Client: The site that interests me features a phenylalanine on a loop between two strands. It belongs to an HTH arsR-type domain-containing protein from unclassified Chloroflexota.

The target sequence is: MDTMNKSTEDEILATLAQQDSMSVLELSESLNLTKADIRYHINKLLENSIIQKIPPETGIRGRPAIRYKVANSYFSHNLVALLNALLSTIPINDDDIWKIAEYYSSLITPEFPQSHISKLNALIIGLNKQNYSARWETQFKGPVIFFSNCPYRQIALNHPIICELDKQVIEVSLNKKISVINTIVLNDTKNCKFQILI

My starting minibinder, 87 residues long, is: SKKMSKKLQDLFAKAQFLFFDVESELEKAGDNSKEAEKEYKKLLKKLKKTVKEFEEAVKGEPQDDKEQMKEYKKIEKFLEELIKRLQ

This is the structural model for those sequences.
Amino acid sequence: MDTMNKSTEDEILATLAQQDSMSVLELSESLNLTKADIRYHINKLLENSIIQKIPPETGIRGRPAIRYKVANSYFSHNLVALLNALLSTIPINDDDIWKIAEYYSSLITPEFPQSHISKLNALIIGLNKQNYSARWETQFKGPVIFFSNCPYRQIALNHPIICELDKQVIEVSLNKKISVINTIVLNDTKNCKFQILI
Amino acid sequence: SKKMSKKLQDLFAKAQFLFFDVESELEKAGDNSKEAEKEYKKLLKKLKKTVKEFEEAVKGEPQDDKEQMKEYKKIEKFLEELIKRLQ
């Protein structure tokens, strides 16, 4: 009754990590295992959220094979532990936060449009690629940015500086002062809410 | 935040961001920069036009919601005040 071992699933994971995605057939050929063996292990990895399915491309003739990749959450969990260790042991001053915000802003919005409204729209797109579920609307005191998700919740719970980083990413990106109205983590609210000051 | 149409939201947002752009150029013009004065006047003209467009768009909205019309009037007064602050 030892039909499965960690080595086989480790080999599948290692193979998937080297590629963008693979089908059952590709894994079968790469690892010299039957499709039935691959499906058995794939199902176990799916059940544990270690890998994920990629939707087939639309508009392609025939029946495209289902493809699999290592789940983003599988690797990002290890990064959370490392980042918590760093934040718990290394002091971060005000200049450090601003530098981090500048770097992060440049990653999520690599091109800066000229107008403030275009900058805001580009920032929202960049934040949403980072899973913030961001939007904005006008309010009487000025525009307000909402996040419906905190992608760094596990870090922000122990390190409120992450919410300050979010504020400064917005400030750097828009070159405007921001007032934090509330955050999901610190205020236990549905949204993070950032007021752009007029 | 409640029932403002997308068109009105976009015009209101555009006016608020134009205020930021005009404010920035006004600060630069304080150093006797002719380029900044030229840009300030251009942007201020765009802001005034945008506020007029908002006011005209409000006239195209249903007029029977008294609370909504009251909100639009508050916004119009606010936008007029922003223009005054720049002059």
């Amino acid at each position: 009754m030892d039909t499965m071992n960690k080595s086989t699933e480790d080999e599948i994971l290692a193979t998937l990590a080297q590629q963008d995605s693979m089908s059952v057939l590709e894994l079968s050929e790469s690892l010299n295992l039957t499709k039935a063996d691959i499906r058995y292990h794939i199902n176990k990895l799916l059940e544990n959220s270690i890998i994920q399915k990629i939707p087939p491309e639309t508009g392609i003739r025939g029946r495209p094979a289902i493809r699999y990749k290592v789940a983003n959450s599988y690797f990002s969990h290890n990064l959370v532990a490392l980042l918590n260790a760093l934040l718990s042991t290394i002091p971060i001053n005000d200049d450090d936060i601003w530098k981090i915000a500048e770097y992060y802003s440049s990653l999520i919005t690599p091109e800066f449009p000229q107008s403030h409204i275009s900058k805001l729209n580009a920032l929202i797109i960049g934040l949403n690629k980072q899973n913030y579920s961001a939007r904005w609307e006008t309010q009487f005191k000025g525009p307000v940015i909402f996040f419906s998700n905190c992608p760094y919740r596990q870090i922000a719970l122990n390190h409120p500086i992450i919410c300050e980083l979010d504020k400064q990413v917005i400030e750097v990106s828009l070159n405007k002062k921001i007032s934090v109205i509330n955050t999901i983590v610190l205020n236990d609210t549905k949204n993070c809410k950032f007021q752009i000051l007029i | 935040s409640k029932k403002m149409s997308k068109k009105l939201q976009d015009l209101f947002a555009k006016a608020q961001f134009l205020f930021f752009d005009v404010e920035s150029e006004l600060e630069k013009a304080g150093d006797n920069s002719k380029e900044a004065e030229k840009e300030y006047k251009k942007l201020l003209k765009k802001l005034k036009k945008t506020v007029k467009e908002f006011e005209e768009a409000v006239k195209g909205e249903p007029q029977d919601d008294k609370e909504q019309m009251k909100e639009y009037k508050k916004i119009e007064k606010f936008l007029e005040e922003l223009i005054k602050r720049l002059q």

How do they meet?

Consultant: That phenylalanine is the target's F140, and it lies against F78 on binder helix 3. On binder helix 1, F17 rests on the target's H116, I117, L120 and P143, while F20 reaches from target H116 to K176 and I198. These structures, like every gain, loss or tie we discuss, are computed estimates rather than measurements. Each candidate is compared with the template, meaning the best design so far.

Client: Does the F78->W candidate still hold onto the target as well as before?

Consultant: Yes, about as well, by prediction. The larger ring keeps target F140 and also reaches K141 and I198, but the extra contact brings no clear benefit. The template keeps F78.

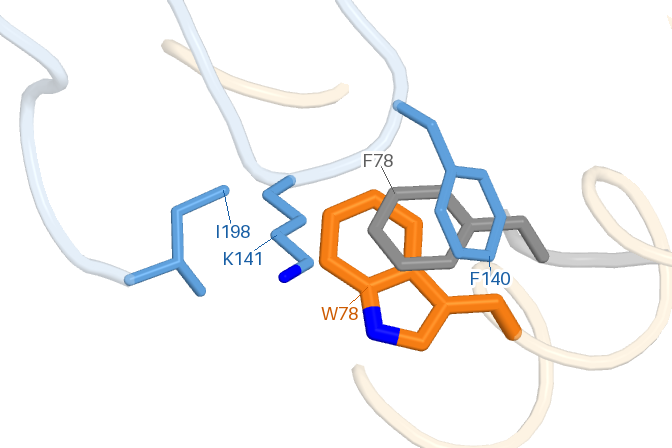
F78->W beside target F140, K141 and I198, with the old side chain gray, the new one orange and target residues blue. Here and below, any dashes link polar atoms that lie close in one sampled model; the discussion ignores those that don't recur across predictions.

Client: Is the binder worse after Q9->R and F17->Y?

Consultant: Yes, it is predicted to bind far worse. On helix 1, Q9 only grazes target T138, whereas F17 occupies a largely nonpolar patch. A hydroxyl may be unwelcome there, but the candidate has no reliable pose, and either change could be responsible.

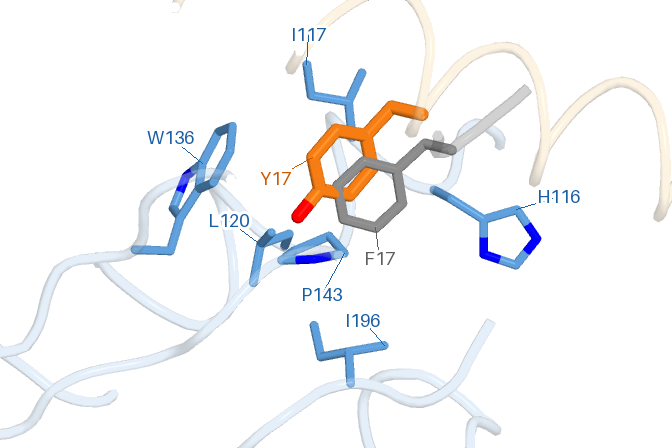
F17->Y among target H116, I117, L120, W136 and P143.

Client: Tell me whether R85->H gains or loses affinity.

Consultant: Neither; predicted affinity is about the same. The arginine on helix 3 just brushes target I198, and histidine makes no lasting contact. Binder Q16 picks up hydrogen bonds to target T138 and the F140 backbone, but the template stays.

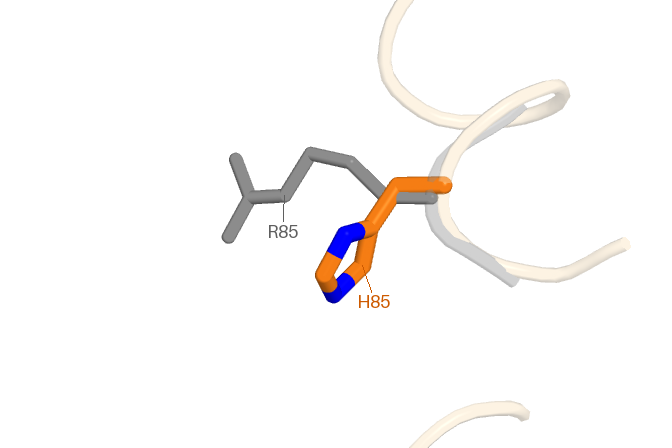
R85->H, with the old binder laid onto the new pose and no target residue near enough to draw.

Client: Should Q16->F with F17->N count as a gain of binding?

Consultant: No, it is expected to lose binding. Phenylalanine cannot make Q16's hydrogen bond to the target's Q139 backbone, and asparagine offers little of F17's nonpolar surface. Both explanations are inferences, as the new pose is uncertain.

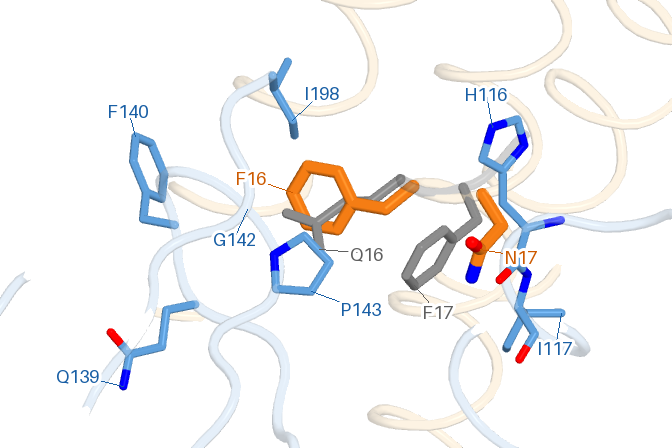
Q16->F and F17->N laid onto the earlier pose, near target H116, I117, Q139 and I198.

Client: Is F12->Y with F17->I an upgrade over the template?

Consultant: No, it's a predicted downgrade. F12, on helix 1, lies against target T138 and Q139. Isoleucine keeps position 17 hydrophobic, so its branched shape may fit poorly, or the tyrosine may be at fault. No dependable pose settles it.

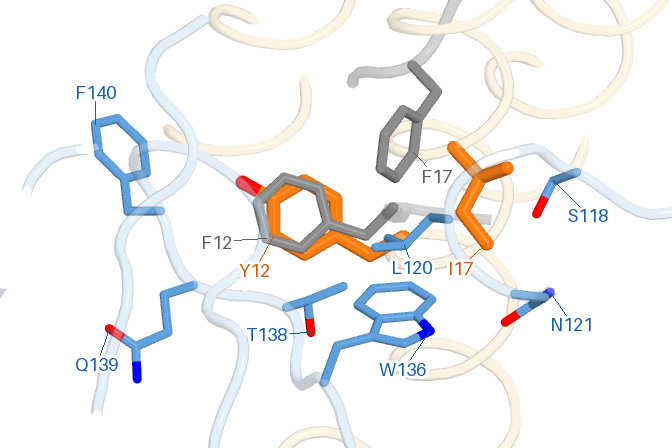
F12->Y and F17->I near target L120, W136, T138 and Q139.

Client: Is the candidate with F17->Q and F20->Y a poorer binder?

Consultant: Yes, a far poorer one in the predictions. Both changes add polarity where the template's rings meet hydrophobic target residues such as L120 and I196. Burying polar groups may be costly, though the candidate's placement is unresolved.

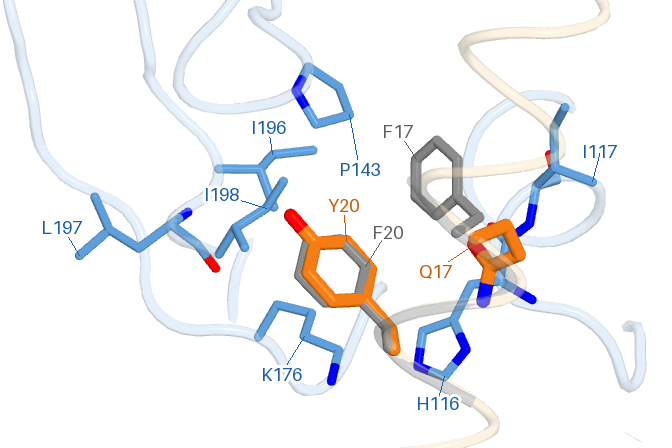
F17->Q and F20->Y laid onto the earlier pose, near target H116, I117, K176 and I198.

Client: With F12->T and F17->T, does it hold on as well as before?

Consultant: No, it is modelled as holding on less well. Small, polar threonines probably cannot cover what the rings cover, around target T138 and I117, but there is no trustworthy pose to confirm that.

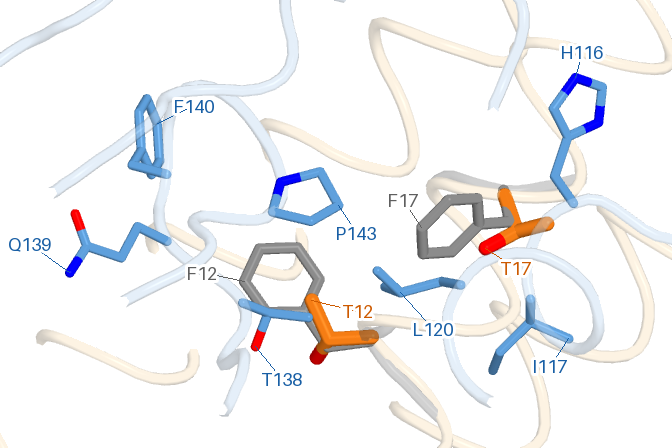
F12->T and F17->T laid onto the earlier pose, near target I117, L120, T138 and Q139.

Client: Is it a worse binder after F12->Y and D21->N?

Consultant: Yes, predicted binding is worse. D21, on helix 1, hydrogen-bonds to target H116, and a neutral amide might do so less well. The pose is uncertain, however, and the tyrosine is equally suspect. The starting design remains the template.

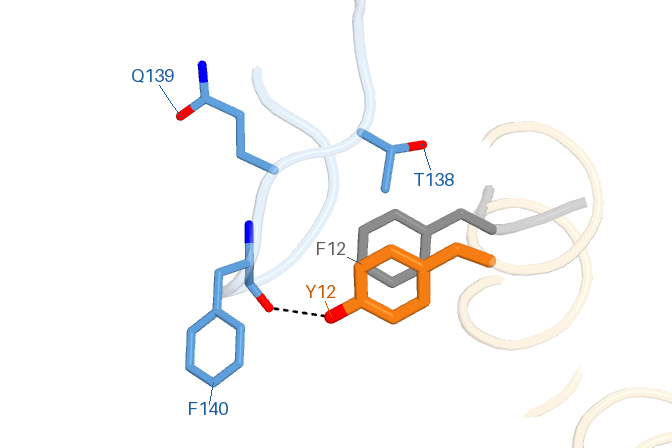
F12->Y beside target T138, Q139 and F140.

Client: Does D21->H alone gain or lose affinity?

Consultant: Neither; computed affinity is essentially unchanged. The hydrogen bond to target H116 disappears, while binder Q16 gains bonds to target T138 and the F140 backbone. Those may compensate, or the lost bond may matter little. D21 stays.

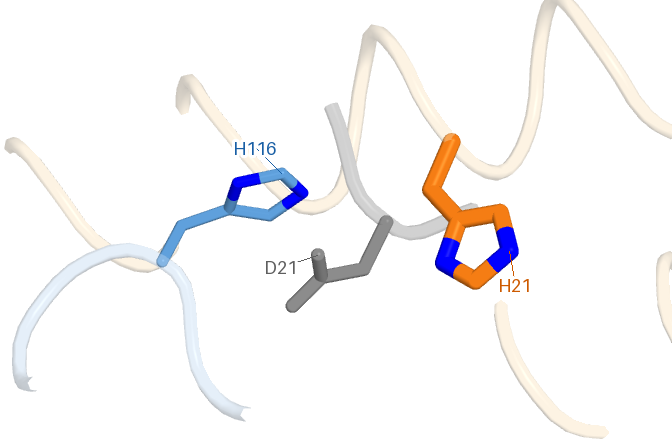
D21->H beside target H116.

Client: Should F12->L with F17->M be considered a gain of binding?

Consultant: Yes, it is predicted to gain binding, and it becomes the template. Leucine keeps target T138 but lets go of Q139, and methionine, flexible and nonpolar, meets the same patch as F17. Elsewhere, binder D21 settles against target S115, binder I75 reaches target F140, and binder R85 hydrogen-bonds to the target's I198 backbone. Neither change can be credited separately.

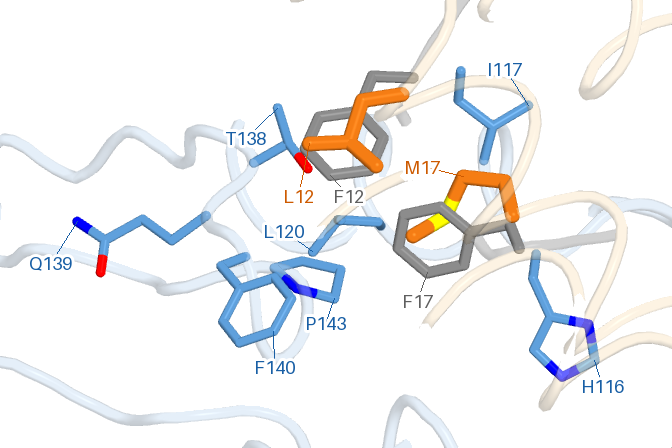
F12->L and F17->M with target H116, I117, L120, T138 and P143.

Client: Is F20->L with D21->H an upgrade on that template?

Consultant: No, it's a large predicted downgrade. Leucine touches target L120 and K176 but gives up H116, P143, I196 and I198. Histidine trades the bonds to target H116 for one to the Q114 backbone, and binder M17 slips off target H116 and I117. D21->H alone is neutral on the earlier template, which casts suspicion on leucine or the combination.

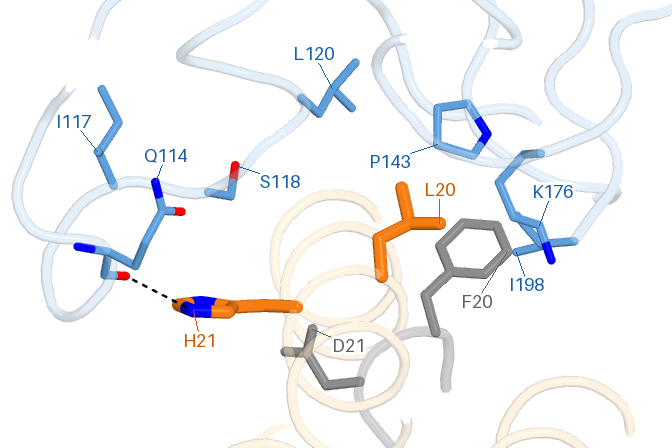
F20->L and D21->H near target Q114, L120, P143 and K176.

Client: Is the F20->Q candidate a poorer binder than the template?

Consultant: Yes, it is expected to be poorer. Glutamine hydrogen-bonds to target K176 and the L197 backbone, but most of the ring's packing goes, and binder M17 leaves target I117 and L120. The polar bonds apparently cannot repay the lost nonpolar contact.

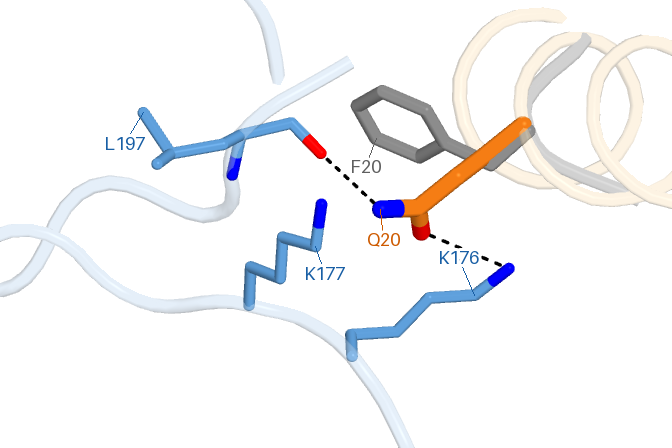
F20->Q, with the old binder laid onto the new pose, near target K176, K177 and L197.

Client: Does F20->M still hold onto the target as well?

Consultant: Yes, and even better by prediction, so it is carried forward. Methionine keeps target H116, K176 and I198, though not P143 or I196, and binder M17 now reaches target W136. A pliable nonpolar chain may let the helix seat more comfortably.

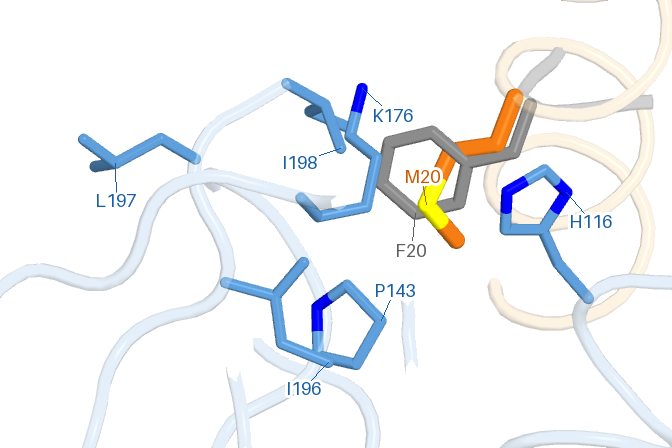
F20->M among target H116, P143, K176, I196 and I198.

Client: Is the binder worse after K3->P and M17->F?

Consultant: No, it is predicted to bind better, and both changes enter the template. The restored ring meets the same target residues as methionine, W136 included, and binder M20 gains target P143. Phenylalanine may fill the patch more fully. Binder position 3 is in a loop with no stable target contact either way, but proline could help indirectly.

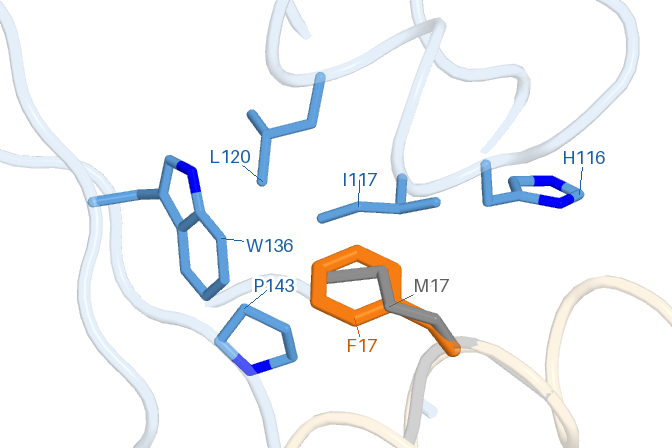
M17->F among target H116, I117, L120, W136 and P143.

Client: Tell me whether F17->N with S24->D gains or loses affinity.

Consultant: It loses predicted affinity. Of the ring's target partners, asparagine retains only I117. Further along helix 1, where serine skims target H116, aspartate hydrogen-bonds to it and forms salt bridges with target K119 and K176, while binder D21 loses a bond to H116. The lost hydrophobic packing probably outweighs the new charge pairs.

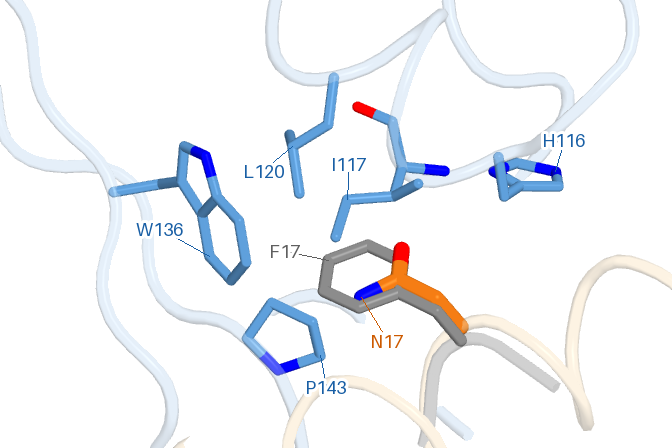
F17->N beside target H116, I117, L120, W136 and P143.

Client: Should L82->K count as a gain of binding?

Consultant: No, modelled binding falls sharply. L82, on helix 3, nestles against target I198, whereas lysine hydrogen-bonds to that residue's backbone. A charge seems ill suited to this nonpolar contact, and it might also disturb the binder's own helix packing.

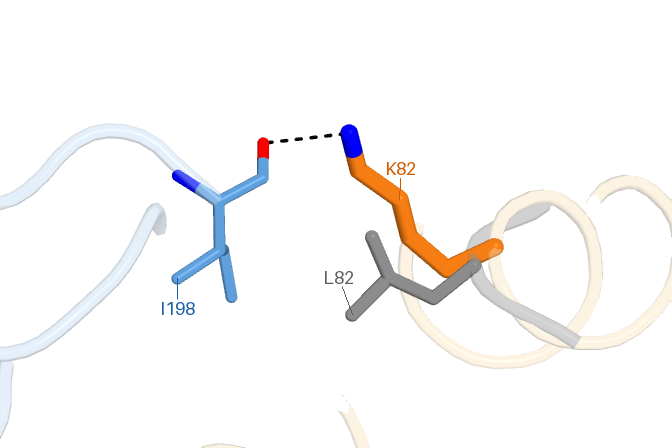
L82->K beside target I198.

Client: Is K74->E an upgrade?

Consultant: No, it's a sideways move in the predictions. The lysine on helix 3 lies along target F140, and glutamate hardly reaches it. Neither that contact nor the sign of the charge appears to matter much, and K74 stays.

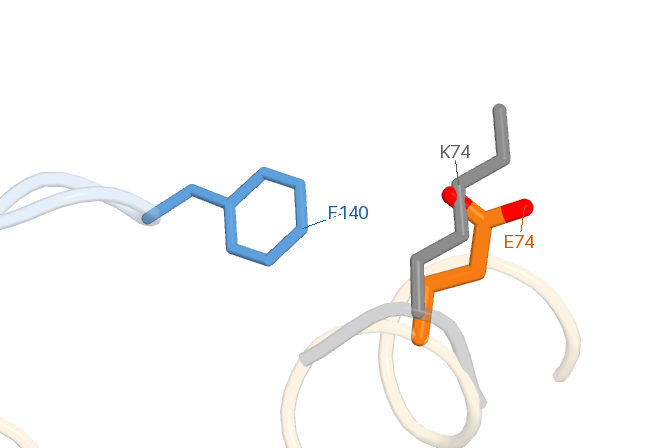
K74->E beside target F140.

Client: Which design comes out best overall?

Consultant: The one carrying K3->P, F12->L and F20->M, with F17 restored. It is predicted to bind far better than the start, with a confidently modelled interface.

Its sequence is: SKPMSKKLQDLLAKAQFLFMDVESELEKAGDNSKEAEKEYKKLLKKLKKTVKEFEEAVKGEPQDDKEQMKEYKKIEKFLEELIKRLQ

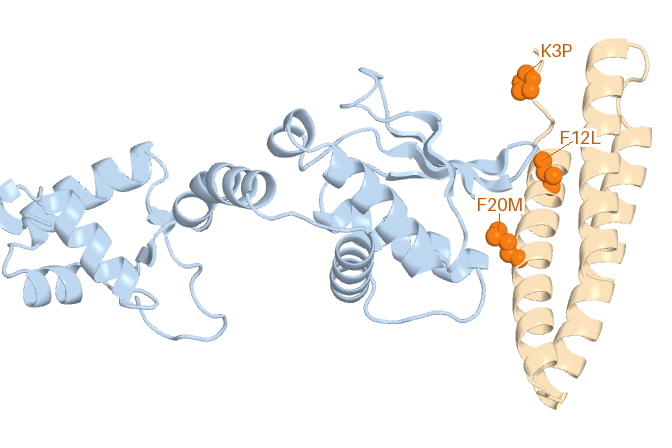
The final complex, with the target pale blue, the binder pale orange and side chains that differ from the start as orange spheres.

Client: So what does this target want from a binder?

Consultant: The predictions favor a nonpolar center on helix 1. Binder position 17 suits phenylalanine or methionine against target I117, L120, W136 and P143. Candidates with other residues there fare worse, though each carries a second change. Position 20 does best with methionine, between target H116 and I198, and leucine serves at 12. Around that center, binder Q16 bonds to the target's Q139 and F140 backbone, binder D21 to target H116, and binder E23 pairs with target K176, though none is shown to be essential.

On helix 3, the predictions favor leucine at 82 against target I198, and accept phenylalanine or tryptophan at 78 against target F140. They argue against trading nonpolar packing at binder positions 17, 20 or 82 for polar or charged groups, even when new hydrogen bonds appear.